# A helical minibinder against an ArsR family transcriptional regulator

The binder covers a mixed surface on its target, an ArsR family transcriptional regulator. A loop and neighbouring strands offer hydrophobic side chains and exposed backbone, a nearby helix adds aromatic rings, and charged residues line the margins.

Target sequence: MSEVINLSAPIQAHGAEVTQLELRRPTVQEVRNIKALPYKMDKDEAVSLDMDVAAKYIAVCAAIPTSSVNQLDLADLNNAAWTVAGFFLAPASATLTA

The starting binder, 68 residues in four helices: MTQEEKIKLLVRFFRAVREQGGIGLHVTDEQLYRYLERNPEVADALFDAMEVVVDPEVIERQLEEIRQ

Predicted structure:
């Protein structure tokens, strides 16, 4: 199962202009290999984006180089990171069981 | 720390991400709780990844609040 994200701003990947990403579900093993979520929470419970971790998930899931991930608009990056997190929170998008 | 407590901490973490990060979270806290409860391997992987990015003092404080 994969999700397609239409980018708010184009990027360059594989020598071509790209206006959408196709993100496949990461495996549990890929999550364990990365060992971190793409967000951090400090002592005051303030949340911030961890771009380094987010880039790792997006590169793996979209099969694009890190240099292309670095071109993403922040909203697109955030959306892609959230899309990846959503894959873990529900079994395949065909059915949610409550 | 019990599995129930780990799941409650995870739910609280993703709520904070939604509220502060401006991310639309379409899954309710209860739906997330039940999903994690039914999928302990996922809950364990996510908790371990969350624990890396959350200050241990915050985990202790939030755990105390959950236990109230």
């Amino acid at each position: 199962m994969s999700e397609v994200i239409n980018l708010s701003a184009p990027i360059q990947a594989h020598g071509a202009e790209v206006t959408q990403l196709e993100l496949r579900r990461p495996t549990v093993q890929e999550v364990r290999n990365i060992k971190a979520l793409p967000y951090k929470m400090d002592k005051d419970e303030a949340v911030s984006l961890d771009m380094d971790v987010a880039a790792k998930y997006i590169a793996v899931c979209a099969a694009i180089p890190t240099s292309s991930v670095n071109q993403l608009d922040l909203a697109d990056l955030n959306n892609a990171a959230w899309t990846v997190a959503g894959f873990f929170l529900a079994p395949a998008s065909a059915t949610l069981t409550a | 720390m019990t599995q129930e407590e780990k799941i409650k901490l995870l739910v609280r973490f993703f709520r904070a991400v939604r509220e502060q990060g401006g991310i639309g979270l379409h899954v309710t806290d209860e739906q997330l709780y039940r999903y994690l409860e039914r999928n302990p391997e996922v809950a364990d992987a996510l908790f371990d990844a969350m624990e890396v990015v959350v200050d241990p003092e915050v985990i202790e404080r939030q755990l105390e609040e959950i236990r109230q």

All structures and outcomes here are computed, and none has been tested in the laboratory. Each variant is compared with the parent, the best design up to that point. Swaps always refer to binder residues.

## 1. Four swaps in helices 1 and 3

With F13->I, V17->M, A49->L and M50->V, predicted binding is much weaker. In the parent, F13 rests against target L37, Y39 and M41, and V17 against target Y39 and V47, while binder A49 and M50 both meet target L37. The variant cannot be placed reliably, so its contacts are unknown. All four replacements are hydrophobic, which suggests that shape matters as well as greasiness.

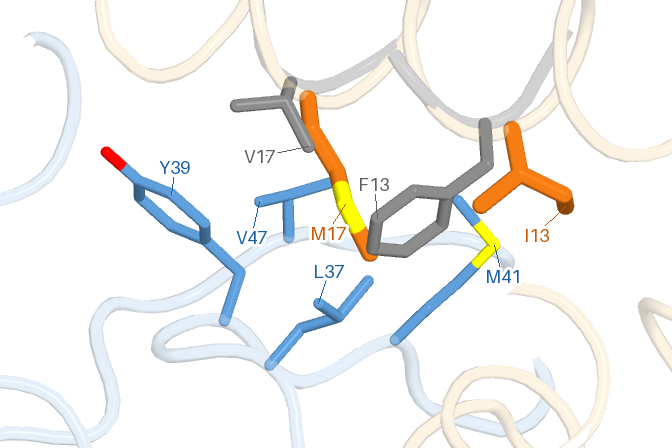
V17->M and F13->I overlaid on the parent's pose, with old side chains gray, new ones orange, and target L37, Y39, M41 and V47 blue. Throughout, dashed lines are the polar contacts of just the one model drawn; the description keeps to bonds found in a majority of the models.

## 2. An arginine in helix 2

R38->H leaves computed binding about the same, and the parent stays. The arginine only grazes target T97, and the histidine has no lasting contact. Binder V17 picks up target L89, without evident benefit.

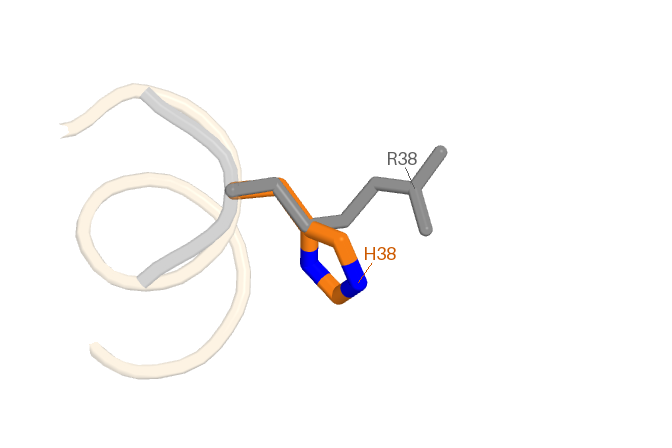
R38->H, with the parent overlaid on the variant's pose and no target residue near enough to show.

## 3. The first loop and helices 2 and 3

Together, G24->I, L32->E, A49->V and M50->E are predicted to weaken binding greatly. In the parent, G24 has no stable contact, L32 brushes target L89, and A49 and M50 cover target L37. No dependable pose emerges for the variant. A carboxylate beside that leucine is a plausible cost, though the four effects cannot be separated.

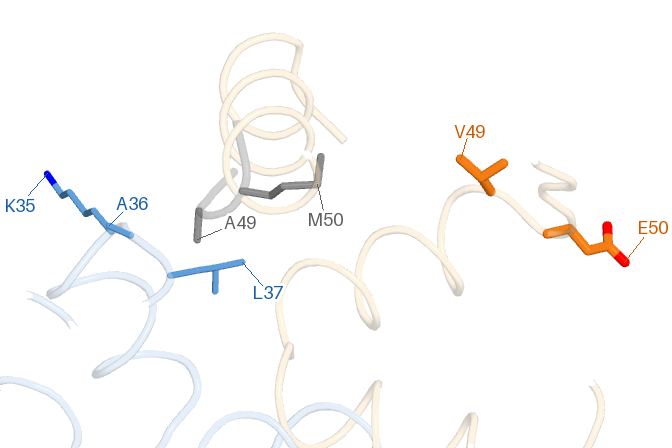
A49->V and M50->E overlaid on the parent's pose, beside target K35, A36 and L37.

## 4. A histidine in the first loop

H26->E is predicted to strengthen binding, and this variant becomes the parent. Neither side chain holds a lasting contact with the target. Binder V17 gains target L89, but it did so in variant 2 without benefit, so the contacts do not explain the improvement.

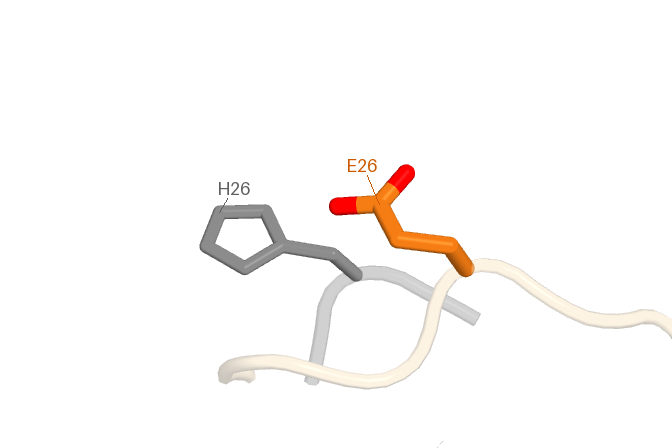
H26->E, with no target residue near enough to show.

## 5. One swap in each helix

Computed binding goes down sharply with F13->K, R38->E, A45->G and V58->I, and the variant's placement is uncertain. In the parent, A45 lies against target R32 and V58 against target K43 and E45, while R38 has no firm partner. Lysine would bring a charge into the hydrophobic site of binder F13, and glycine may loosen helix 3. Either could contribute.

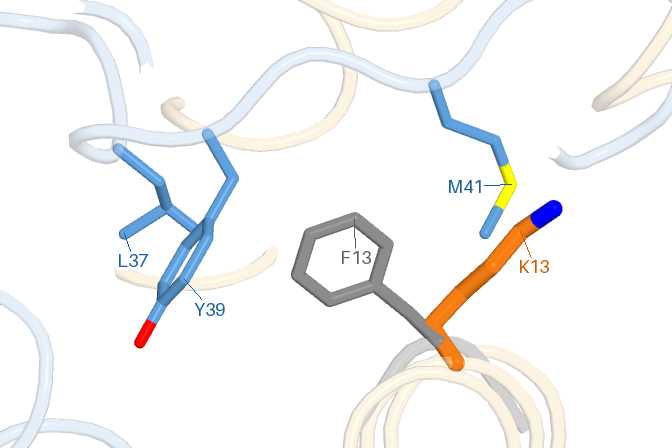
F13->K overlaid on the parent's pose, among target L37, Y39 and M41.

## 6. Another swap in each helix

Computed binding goes up with A16->K, R38->E, V42->A and E64->R, and all four are carried forward. Binder A16 hardly reaches target M41 and V47, whereas the lysine lies along target M41 and forms a salt bridge with target E45. Its hydrocarbon stem and charged tip suit this pair, making it the likeliest contributor, although it is not tested alone.

Binder positions 38 and 64 stay off the interface, and position 42 still skims target V28. Elsewhere, binder R18 and L32 gain contacts with target L89 and P91, respectively.

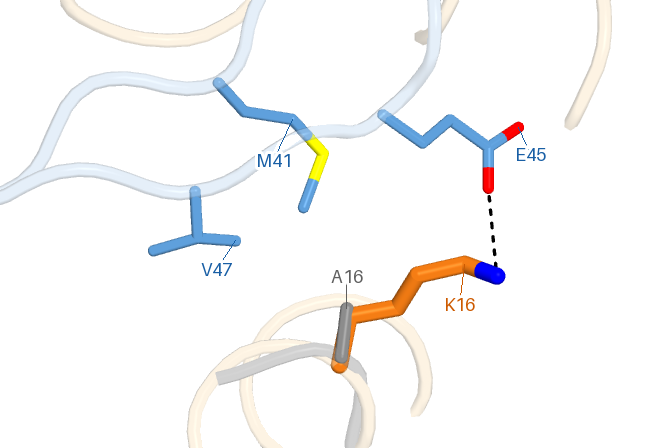
A16->K beside target M41, E45 and V47.

## 7. A valine in helix 3

V53->A makes little difference to predicted binding and is not kept. The valine's packing against target A36, L37 and Y39 disappears, and binder F13 and F14 lose target Y39 and L37, respectively. The backbone hydrogen bond to target M41 survives, and may matter more here than the side chain.

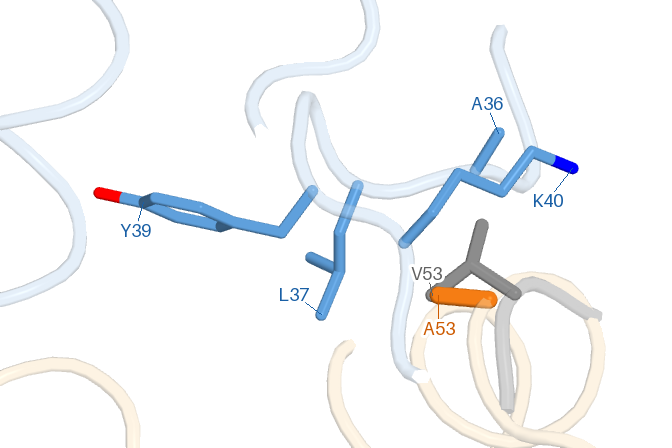
V53->A near target A36, L37, Y39 and K40.

## 8. A glycine and a leucine

With G21->L and L32->Q, predicted binding is stronger, and both swaps enter the parent. Where glycine in helix 1 made no lasting contact, leucine reaches target Y39, V47 and W82. Binder position 32 gives up target P91, and binder M50 loses its packing against target L37. Covering the hydrophobic patch between the target's strands and helix probably outweighs those losses.

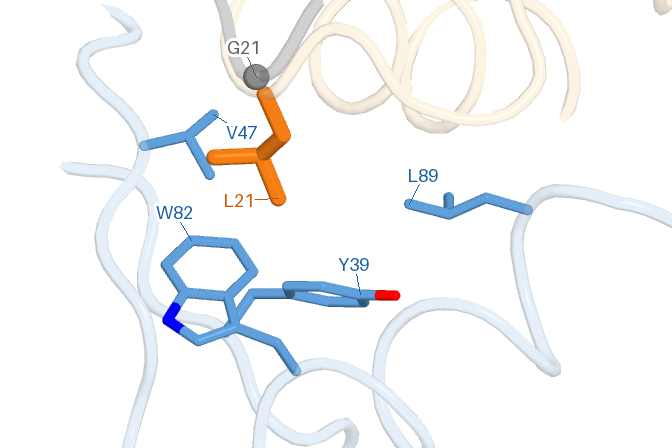
G21->L among target Y39, V47, W82 and L89.

## 9. An aromatic ring in helix 1

F13->Y is expected to hurt binding. The ring still meets target L37, Y39 and M41, and the tyrosine adds a hydrogen bond to the backbone of target Y39. The contacts alone do not account for the loss. Possibly the new bond fails to repay the cost of stripping water from the hydroxyl.

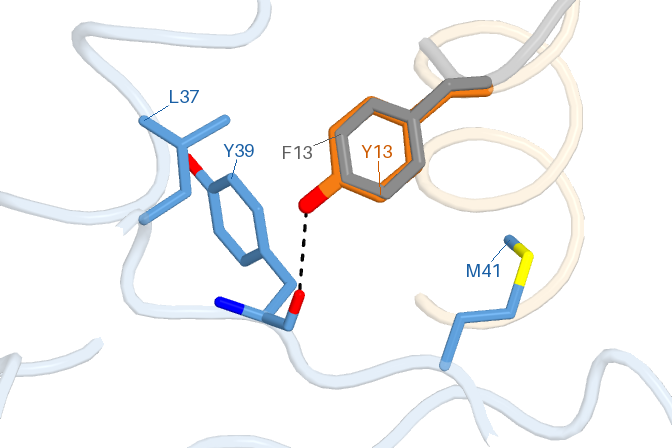
F13->Y against target L37, Y39 and M41.

## 10. Four swaps in helices 2 to 4

Y35->F, L46->F, A49->P and V58->E are predicted to weaken binding. Binder F46 adds target V31 to its contact with target F88, but binder position 35 lets go of target T97. Proline, lacking an amide hydrogen, loses the alanine's backbone bond to target L37, and binder E58 puts a like charge near target E45. Binder Q20 also loses its bond to the backbone of target E45. These polar costs may exceed the gain in packing.

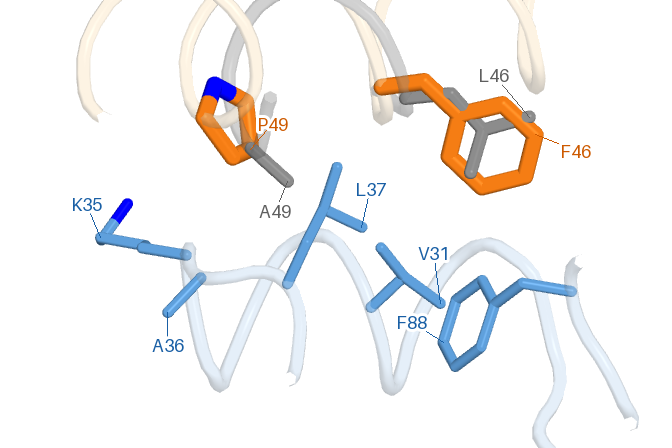
A49->P and L46->F near target V31, K35, A36, L37 and F88.

## 11. The loop before helix 4

Predicted binding is essentially unchanged by D55->N, so the aspartate stays. Both residues make a backbone hydrogen bond with target M41 and lie against target D42 and K43. The negative charge appears dispensable.

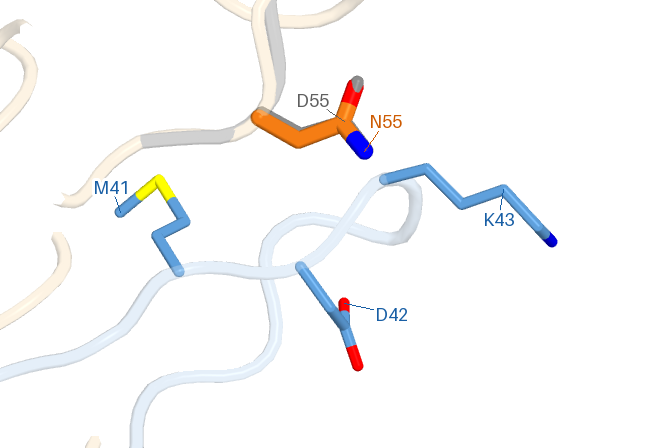
D55->N alongside target M41, D42 and K43.

## 12. Four swaps in helices 1, 3 and 4

Predicted binding is weaker with F13->N, K16->Q, E41->F and R61->E. Asparagine trades the ring's hydrophobic packing for a hydrogen bond to target Y39. Both salt bridges to target E45 vanish: binder Q16 offers only a hydrogen bond, and binder E61 a like charge. Binder position 41 still just skims target V28. New contacts with target L89, A90 and P91 apparently do not compensate.

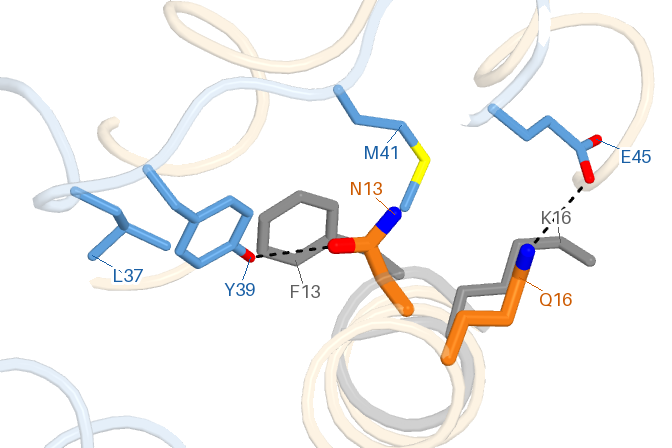
F13->N and K16->Q near target L37, Y39, M41 and E45.

## 13. A leucine and a glutamine

Computed binding holds about level with L21->F and Q62->A, and neither is adopted. Phenylalanine keeps the leucine's partners and adds target S48, while alanine drops a hydrogen bond to target E45. The patch seems to accept a larger hydrophobic group, although a gain and a loss could be cancelling.

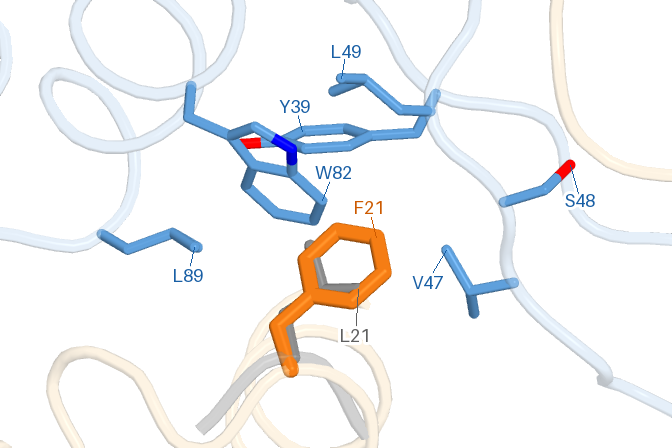
L21->F beside target Y39, V47, S48 and W82.

## 14. Four swaps in helices 3 and 4

A42->T, A49->K, V58->F and R61->S are expected to hurt binding severely. Binder T42 remains marginal, and F58 shifts from target K43 to target M41. The lysine reaches target V31, R32 and I34 but loses the backbone bond to target L37. Serine abandons the arginine's bonds to target K43 and E45, and binder D55 loses its hold on target M41, D42 and K43. The bulkier residues may be prying the backbones apart.

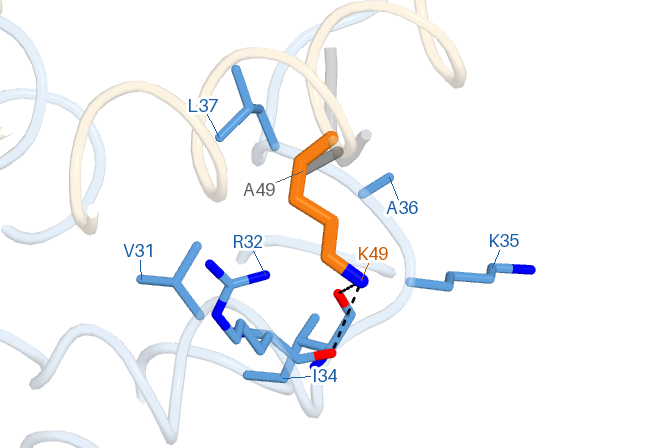
A49->K near target V31, R32, I34, A36 and L37.

## 15. A lysine and an alanine

With K16->E and A49->V, computed binding goes down steeply. Glutamate still touches target M41 but replaces the salt bridge to target E45 with a like-charge pairing. Valine adds target V31 and K35, yet the backbone bond to target L37 is lost, as is binder F14's contact with that leucine. Repulsion and crowding probably both contribute.

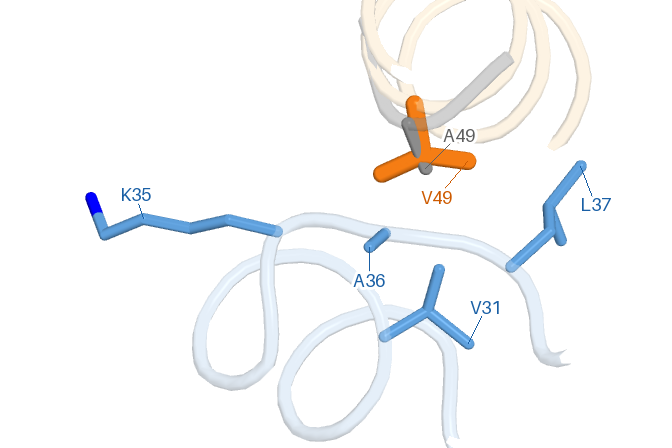
A49->V beside target V31, K35, A36 and L37.

## 16. Four swaps in helices 1 to 3

K8->L, E37->L, E51->M and V52->K leave predicted binding much as it was, and the parent stands. The first three positions have no lasting target contact before or after. Binder K52 settles against target A36, which the valine only brushed. Binder A45 gains target V31, while binder F14's packing and A49's backbone bond with target L37 are lost, so losing these need not be costly in itself.

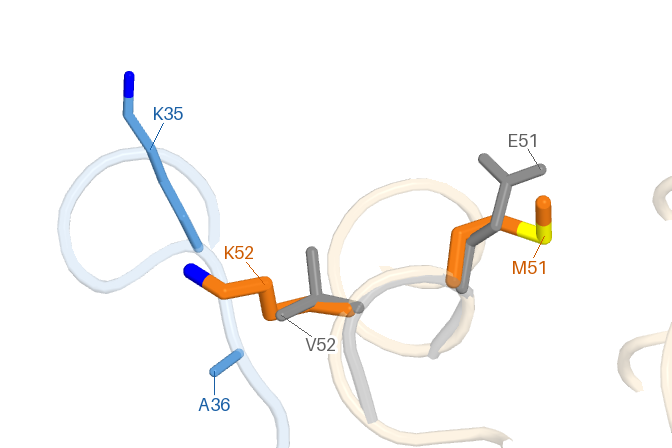
V52->K and E51->M near target K35 and A36.

## 17. Two arginines

L21->R and V54->R are predicted to weaken binding by a wide margin. Binder R21 keeps target W82 but leaves target Y39 and V47. Binder I23 and D55 lose target W82 and D42, respectively. Binder R54 retains target M41 and adds a salt bridge to target E45, which seemingly cannot offset a charge on the hydrophobic patch.

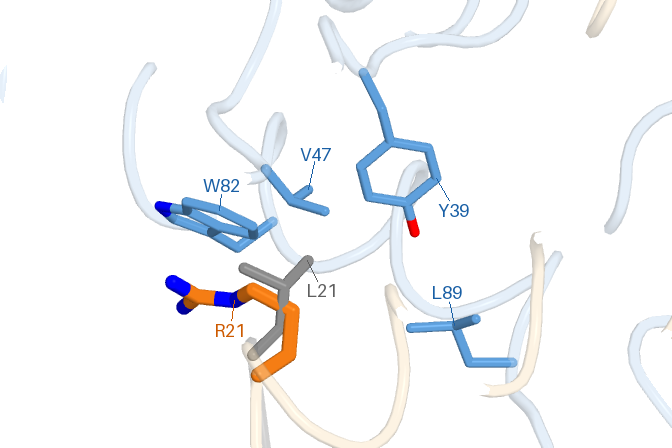
L21->R among target Y39, V47, W82 and L89.

## 18. Helices 1 and 3 revisited

Predicted binding is far weaker with L21->M, E41->K, A49->V and M50->L. Methionine preserves the leucine's contacts and adds target L49, while binder positions 41 and 50 lose only faint contacts. Valine again forfeits the backbone bond to target L37, and binder F14, V53 and D55 each lose some packing. Its recurrence in poorly faring variants makes A49->V the leading suspect, though it is never isolated.

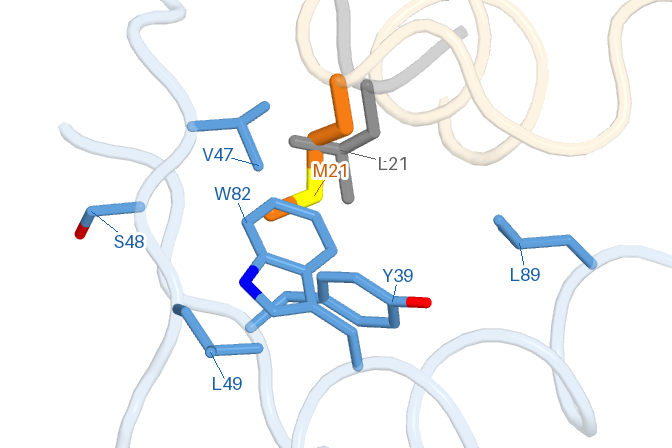
L21->M beside target Y39, V47, L49 and W82.

## The final design and the target's preferences

The best design is variant 8, which carries H26->E, A16->K, R38->E, V42->A, E64->R, G21->L and L32->Q. Its predicted binding is much stronger than that of the starting binder, and its interface is modelled with confidence.

Final sequence: MTQEEKIKLLVRFFRKVREQLGIGLEVTDEQQYRYLEENPEAADALFDAMEVVVDPEVIERQLREIRQ

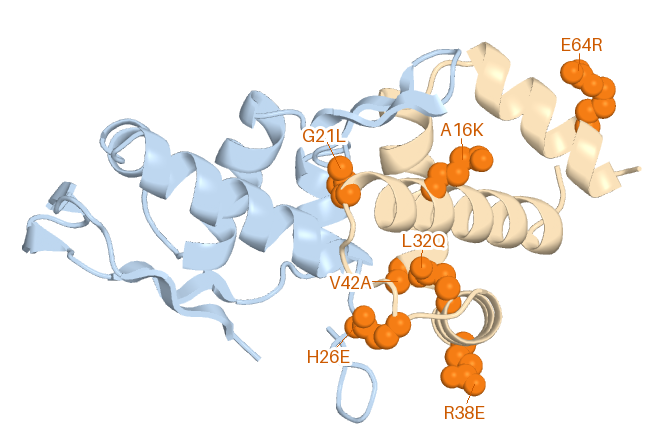
The final complex, with the target pale blue, the binder pale orange and side chains that differ from the start as orange spheres.

The predictions favor a hydrophobic face, built from binder F13, F14, V17, L21, I23 and L46, over target L37, Y39, M41, V47, W82, F88 and L89. Phenylalanine fares best at binder position 13, where even an added hydroxyl is costly. Position 21 appears to suit leucine or phenylalanine. Alanine is favored at position 49: every replacement accompanies weaker predicted binding, though always alongside other swaps.

Around this core, binder positions 53 and 55 bond to the backbone of target M41 and tolerate modest side-chain changes, while binder Q20 bonds to the backbone of target E45 and V47. Positive side chains at binder positions 16 and 61 complement target E45. The predictions argue against acidic residues near that glutamate, charges in the hydrophobic core and bulk at binder position 49, even when such swaps add contacts.